# Replacements in a minibinder against a restriction enzyme R protein domain

The binder covered a mostly helical surface, with a stretch of strand beside it, where hydrophobic and charged side chains lay close together. The target was a bacterial Type I restriction enzyme R protein N-terminal domain-containing protein, possibly just one domain of it.

Target sequence: MSNITFARNLVKGKIAETIFAQMLRETKDFTVLEFGYEKIIPELVQQGHDKKNNDIIETLRTAPDFAVINQKTKKVQLVEVKYMRNLNLKYVLEDAVRMSKSWNPSYLFIATLDGFYFDGIDDIINNGGKISMFPAEYANIELQKRYLQILIDFEGKN

Starting design, a helical minibinder: EDPEVEEIEDKLEVLEELAEGLSVILKIRNLPNAELEELKAQGAAIKAELRAYIRDGALSPGERRSLRRKLRRFSREMERYMRRIARRIRRRQ

Computed backbone of the complex, before any changes:
Amino acid sequence: MSNITFARNLVKGKIAETIFAQMLRETKDFTVLEFGYEKIIPELVQQGHDKKNNDIIETLRTAPDFAVINQKTKKVQLVEVKYMRNLNLKYVLEDAVRMSKSWNPSYLFIATLDGFYFDGIDDIINNGGKISMFPAEYANIELQKRYLQILIDFEGKN
Amino acid sequence: EDPEVEEIEDKLEVLEELAEGLSVILKIRNLPNAELEELKAQGAAIKAELRAYIRDGALSPGERRSLRRKLRRFSREMERYMRRIARRIRRRQ
Repeated sequence: MSNITFARNLVKGKIAETIFAQMLRETKDFTVLEFGYEKIIPELVQQGHDKKNNDIIETLRTAPDFAVINQKTKKVQLVEVKYMRNLNLKYVLEDAVRMSKSWNPSYLFIATLDGFYFDGIDDIINNGGKISMFPAEYANIELQKRYLQILIDFEGKN
Repeated sequence: EDPEVEEIEDKLEVLEELAEGLSVILKIRNLPNAELEELKAQGAAIKAELRAYIRDGALSPGERRSLRRKLRRFSREMERYMRRIARRIRRRQ
């Protein structure tokens, strides 16, 4: 994978994370707490992924991106966000299995150009990598479409 | 085809892609982007300088050193800016 392709994929991932957080904040129904955001971008700007402190980096990489707190029910969900240009059941299953080793229960949110998807990792594993559409109860369809358009526009500029 | 030119162009393209993505992130978060626009202009100036140098031939050793120095400074300024933005985002949780 070229350095440019790698950088673009990391940028798309960060855009997806930002979309998830701001979309949920806009509903006013959730508190969204972020982890480890600032450590990834500086390494990429330096154009090198030095493998020093690899154990610490792996711990940060395996931690979910967000803690999401429902303001009404007080339910807490740990959520990992991924970008996929096209939904890929094999990759979704691989991610859920990886997450299940350290961070269960947790949830996977996937942004694609077709829409947003969301499920608990146990459900994903039990269904062979199948993942449901992001429920309108979290964010209504009009709101989801507005944020999805940002991702579509970024992809289309290239 | 010159490996030195290709290396400089590749590094510059990576930094430009990061800046473009950061512009989108700042827009989503309703954060100011004036400093980022100045950094993007700095990158564009380095790109224009490279193009001017190779129009008449290959990079001289002096031109190569000058471009690499400017590119390192641009990379450091981008890194510092991104750290400030990341701290601001964390505070607003």

All structures and effects on binding described here were computed predictions, not measurements. Each variant was made from, and compared with, the best design so far, called the parent.

## 1. R87E

R87E, a charge reversal in binder helix 3, scored level with the parent. Neither arginine nor glutamate touched the target steadily, which probably explained the indifference. The starting design remained the parent.

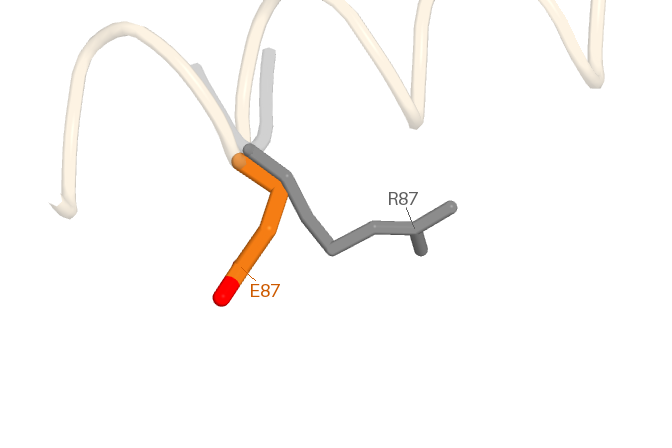
R87E with no target residue close enough to draw; in the close-ups, the old side chain is gray, the new one orange and target residues blue. The close-ups each come from a single predicted structure, whose polar contacts are dashed; some don't hold up in repeat predictions, and the text doesn't count them.

## 2. R90K

R90K, also in helix 3, made no appreciable difference in silico and was not kept. Arginine had formed a salt bridge with target Glu38, whereas lysine only grazed it. That bridge appeared dispensable.

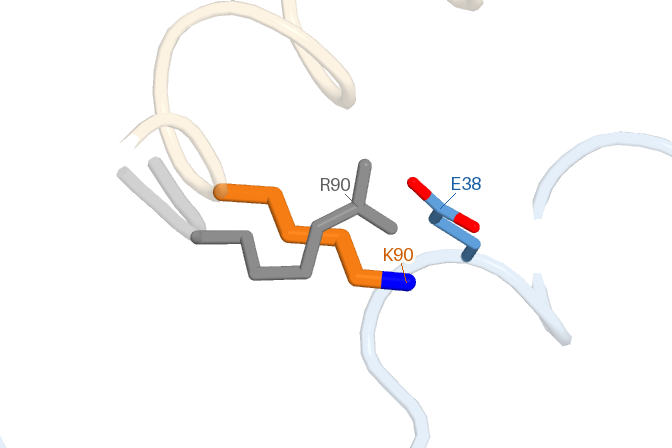
R90K with target Glu38.

## 3. K11R

With K11R in helix 1, the variant scored about the same as the parent and was set aside. The positive charge was preserved, and neither side chain made a lasting contact with the target.

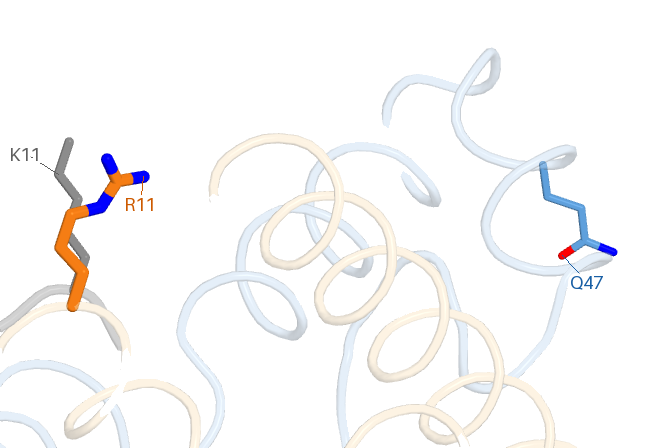
K11R with target Gln47.

## 4. I28V

I28V, in helix 1, scored below the parent and was dropped. Valine packed against the same target residues as isoleucine: Thr18, Gln22 and Ile150. With one carbon fewer, it may have filled the space between them less completely.

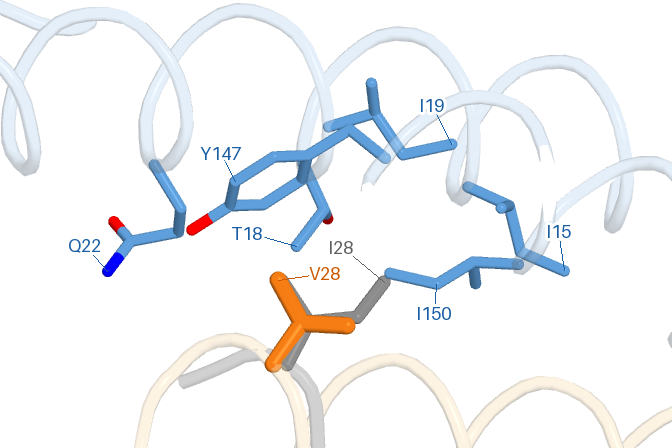
I28V among target Ile15, Thr18, Ile19, Gln22, Tyr147 and Ile150.

## 5. I25V

The helix 1 replacement I25V underperformed in silico and was discarded. Isoleucine had rested on target Lys14 and Ile15, while valine rested on Thr18 instead. The longer side chain probably reached a nonpolar surface, including the stem of that lysine, that valine covered poorly.

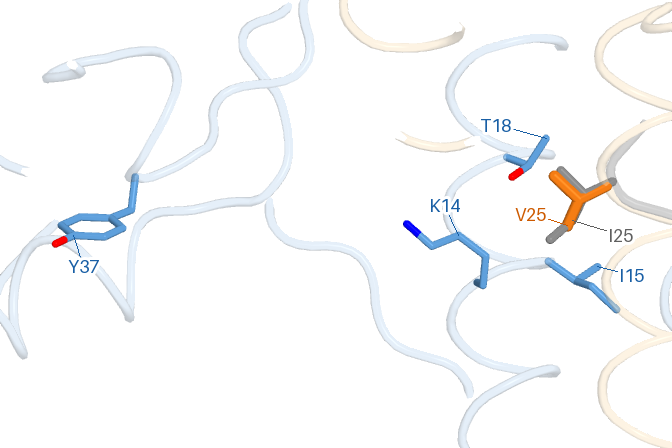
I25V with target Lys14, Ile15, Thr18 and Tyr37.

## 6. G21R

G21R, in helix 1, scored far below the parent and was rejected. Glycine had lightly brushed target Val11, Ile15 and Phe154, and the variant could not be placed on the target with confidence. The helix probably lay too close to this hydrophobic patch to admit a long, charged side chain.

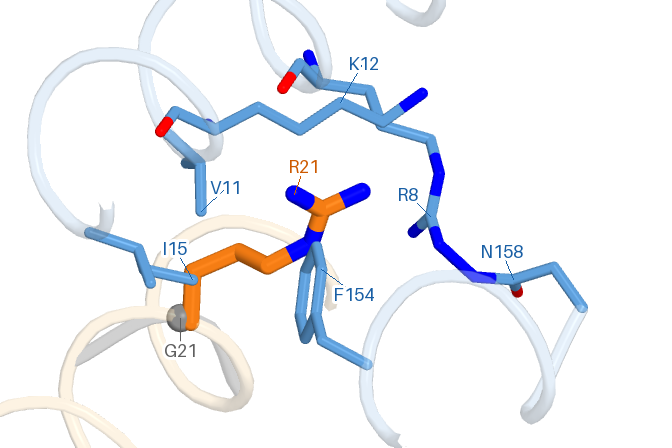
G21R laid onto the earlier design's pose, with target Arg8, Val11, Lys12, Ile15 and Phe154.

## 7. L15F+R29W

L15F+R29W, both in helix 1, scored below the parent and was not carried forward. Binder Leu15 had no steady target contact, while Arg29 had packed against target Thr18 and Gln22 and formed a salt bridge with Glu34. The variant's pose was uncertain. Tryptophan could not supply that bridge, a plausible cost, but the two replacements were not separated.

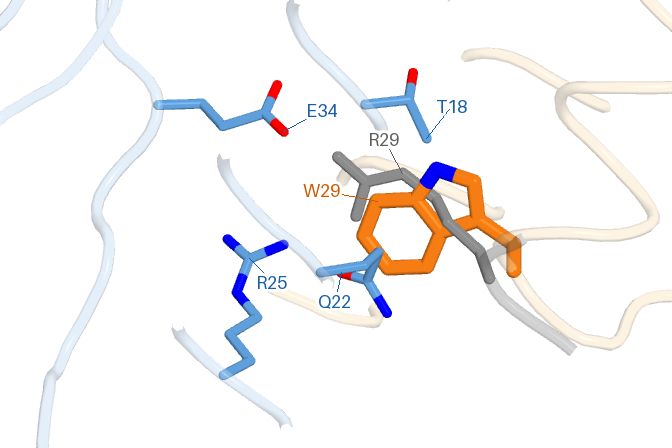
R29W with target Thr18, Gln22, Arg25 and Glu34.

## 8. L18I+I25L

The helix 1 pair L18I+I25L underperformed by a wide margin in silico and was dropped. Binder Leu18 had touched target Val45, and Ile25 had touched target Lys14 and Ile15. No reliable pose emerged for the variant. Both replacements preserved size and hydrophobicity, so side-chain branching may have mattered, although neither could be blamed individually.

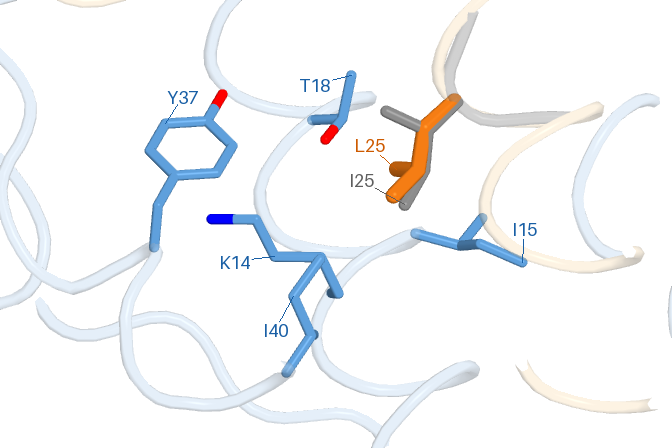
I25L with target Lys14, Ile15, Thr18, Tyr37 and Ile40.

## 9. E17D+R29N

E17D+R29N, again in helix 1, scored far below the parent and was discarded. Binder Glu17 had formed a salt bridge with target Arg8, and Arg29 another with target Glu34. The variant had no dependable pose. Both side chains became shorter, position 29 lost its charge, and aspartate and asparagine generally favor helices less. Any of these could have contributed.

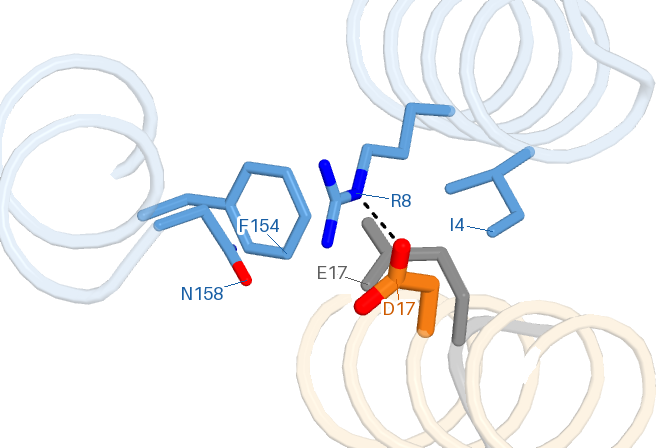
E17D with target Ile4, Arg8, Phe154 and Asn158.

## 10. K11Y

K11Y, in helix 1, underperformed the parent in silico and was not kept. Like lysine and arginine at this position, tyrosine made no steady contact with the target, so the contacts did not explain the decline.

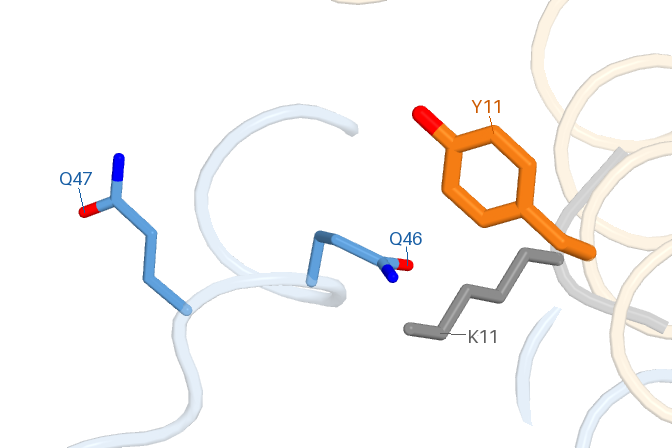
K11Y with target Gln46 and Gln47.

## 11. A86K

A86K, in helix 3, scored on a par with the parent, which stayed in place. Alanine had packed against target Tyr37 and Glu38, whereas lysine engaged neither steadily. Binder Val14 also lost contact with target Ile4, and binder Gln93 lost its packing and backbone hydrogen bond to target Glu34. The prediction tolerated these losses together.

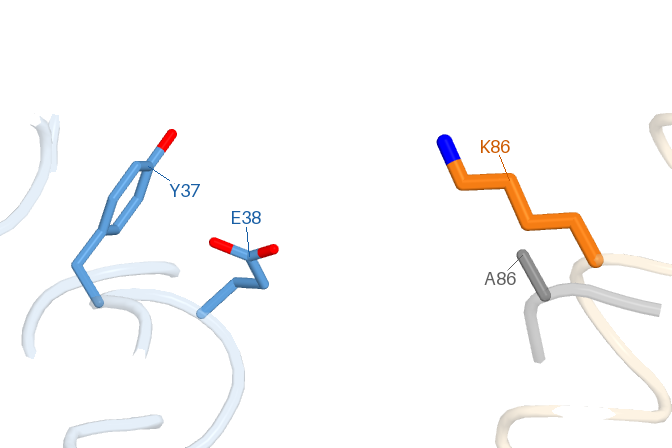
A86K with target Tyr37 and Glu38.

## 12. L18K+R87E

L18K+R87E, spanning helices 1 and 3, outperformed the parent in silico and replaced it. Binder Leu18 had packed on target Val45, whereas Lys18 only skimmed target Val11. Position 87 still had no steady contact. Because R87E alone had been neutral, L18K was the likelier source of the gain, alone or in combination. No new salt bridge or close packing accounted for it.

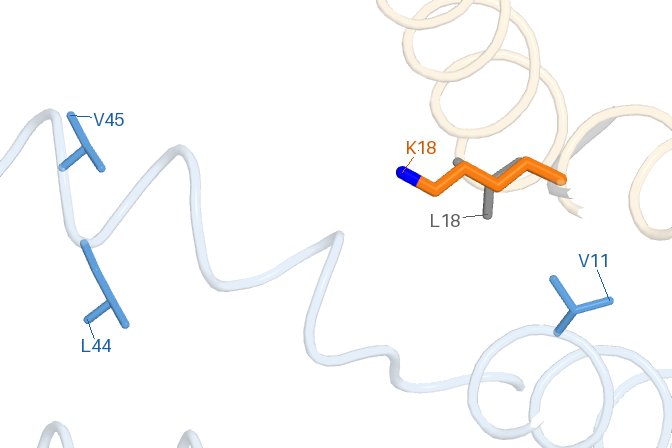
L18K with target Val11, Leu44 and Val45.

## 13. Q93H

Q93H, at the binder's C-terminal loop residue, scored below the new parent and was dropped. Glutamine had packed against target Glu34 and hydrogen-bonded to its backbone, while histidine held no steady contact. The stiffer ring may have been unable to reproduce that geometry.

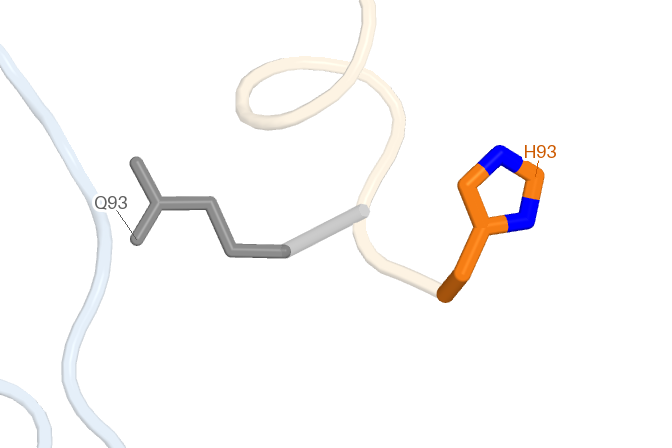
Q93H with the old binder laid onto the new pose and no target residue close enough to draw.

## 14. Q93R

Q93R, at the same loop position, underperformed in silico and was set aside. Arginine only brushed target Arg25 and Glu34, giving up the backbone hydrogen bond without gaining a salt bridge. Both replacements suggested that a flexible, neutral amide suited this spot. However, A86K had lost the same bond without penalty, so the bond was probably only part of the explanation.

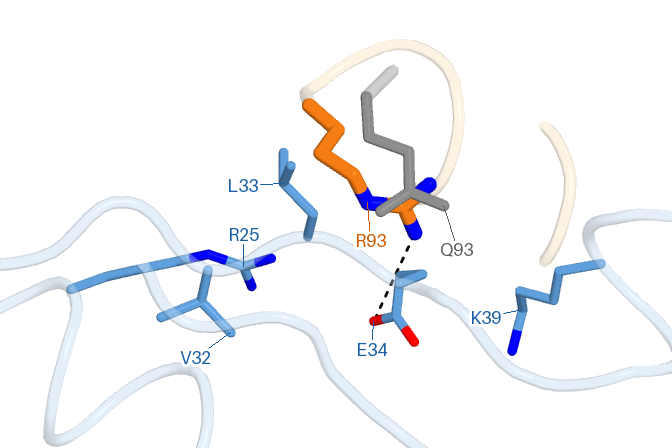
Q93R with target Arg25, Val32, Leu33, Glu34 and Lys39.

## 15. E17V

E17V, in helix 1, scored above the parent and was carried forward alongside L18K+R87E. Glutamate had packed on target Ile4 and Arg8 and formed a salt bridge with the latter. Valine kept both packing contacts without the bridge. Nonpolar contact with Ile4 and the arginine's stem may have been worth more than the charge pair, since burying a carboxylate carries a desolvation cost. This also made a lost bridge at position 17 a weak explanation for the E17D+R29N result.

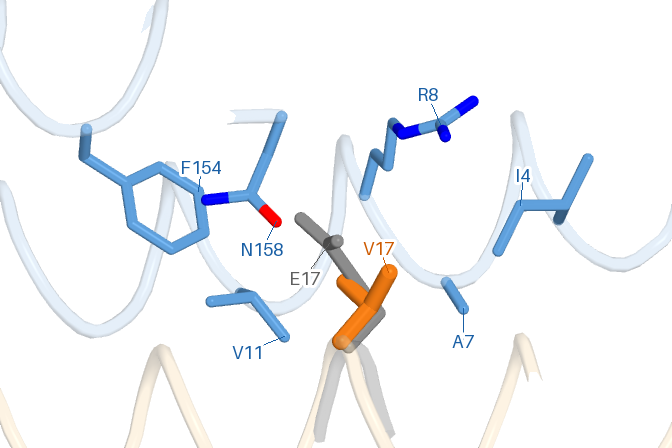
E17V with target Ile4, Ala7, Arg8, Val11 and Phe154.

## 16. R29A

With R29A in helix 1, the variant scored far below the parent and was rejected. Arginine had packed on target Thr18 and Gln22 and paired with Glu34, despite the like charge of target Arg25 nearby. Alanine made only marginal contact with Gln22, and a new hydrogen bond from binder Gln93 to target Arg25 did not compensate. This single replacement suggested that arginine's reach and charge mattered, consistent with both earlier pairs that had removed it.

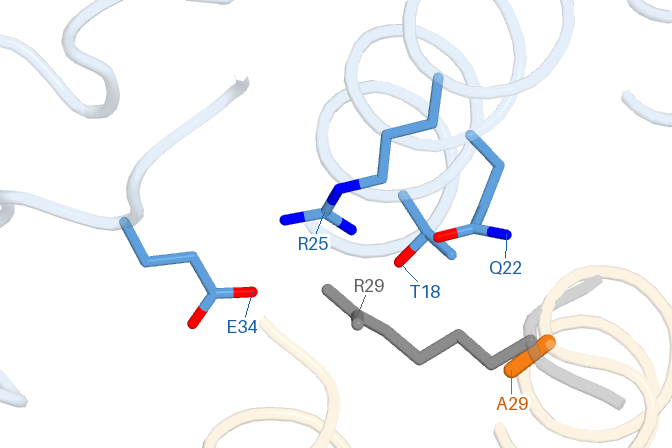
R29A with target Thr18, Gln22, Arg25 and Glu34.

## 17. R90Y

R90Y, in helix 3, scored much like the parent and was not adopted. In this parent, binder Arg90 packed against target Lys39, and tyrosine did the same. As with R90K, the position seemed tolerant, and it did not appear to need a positive charge.

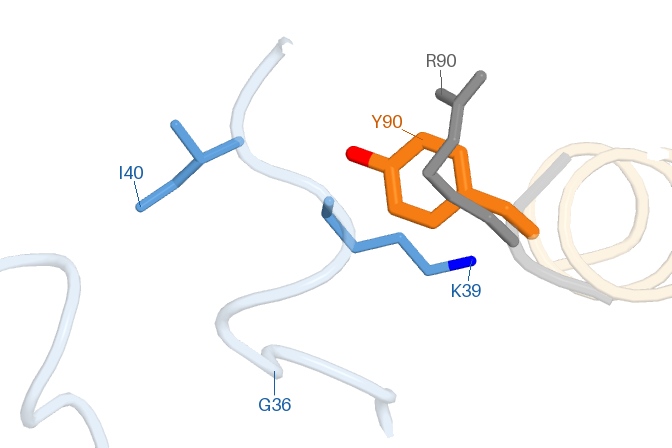
R90Y with target Gly36, Lys39 and Ile40.

## 18. E13G

E13G, in helix 1, outperformed the parent in silico and was kept. In the parent, glutamate had packed on target Ile4 and formed a salt bridge with Arg8, whereas glycine made only slight contact with Ile4.

Elsewhere, binder Asp10 gained a hydrogen bond to target Asn3, and binder Val17 moved its packing from target Ile4 to Ala7. Binder Ile25 lost contact with target Ile15, as did binder Gln93 with target Leu33. Removing the side chain may have let the helix settle differently, outweighing the lost bridge and glycine's usual cost to helix stability.

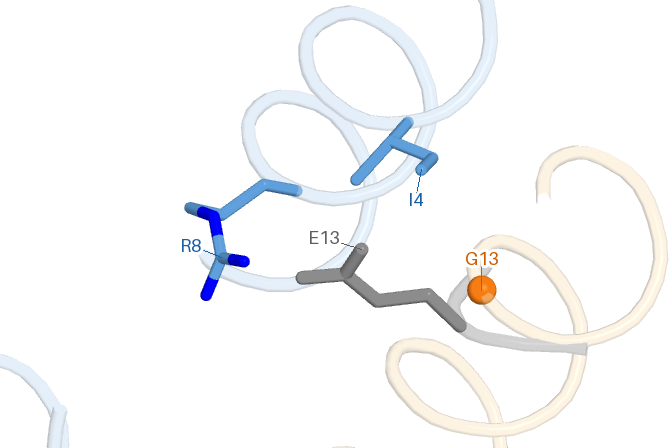
E13G with target Ile4 and Arg8.

## The final design

The best design overall carried E13G+E17V+L18K+R87E. It scored far above the starting design, and its interface was predicted with confidence.

Final sequence: EDPEVEEIEDKLGVLEVKAEGLSVILKIRNLPNAELEELKAQGAAIKAELRAYIRDGALSPGERRSLRRKLRRFSREMERYMRRIAERIRRRQ

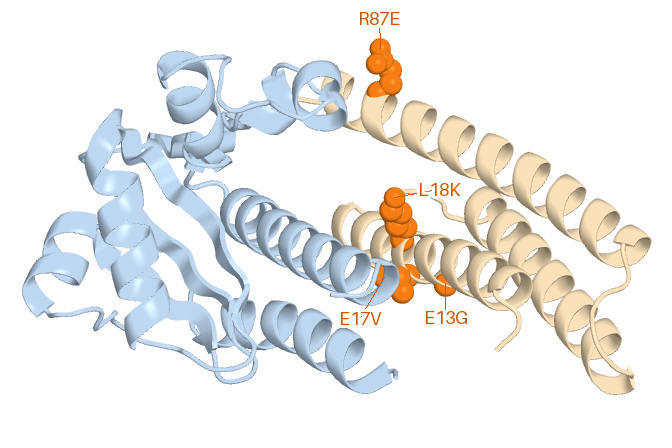
The whole final complex, with the target pale blue, the binder pale orange and side chains that differ from the start as orange spheres.

## What the predictions favored

The modelled interface rested mainly on one face of binder helix 1. At one end, binder Asp10 hydrogen-bonded to target Asn3, and binder Val14 covered target Asn3 and Ile4. Binder Val17 packed on target Ala7, Arg8 and Val11, and binder Val24 on target Ile15 and Phe154. Positions 10, 14 and 24 were never varied.

The predictions favored glycine at binder position 13 and a compact hydrophobic side chain at 17, even at the expense of salt bridges to target Arg8. They preferred isoleucine to valine at 25 and 28, against target Lys14, Thr18, Gln22 and Ile150. Arginine at 29, reaching target Glu34, was the most clearly supported charged contact. Glutamine suited position 93, and lysine at 18 was favored in combination with Glu87, for unclear reasons. Helix 3 positions 86, 87 and 90 tolerated the replacements tried.

The predictions argued against a bulky, charged residue in place of binder Gly21, shortening Ile25 or Ile28, removing Arg29, tyrosine at 11, and histidine or arginine at 93.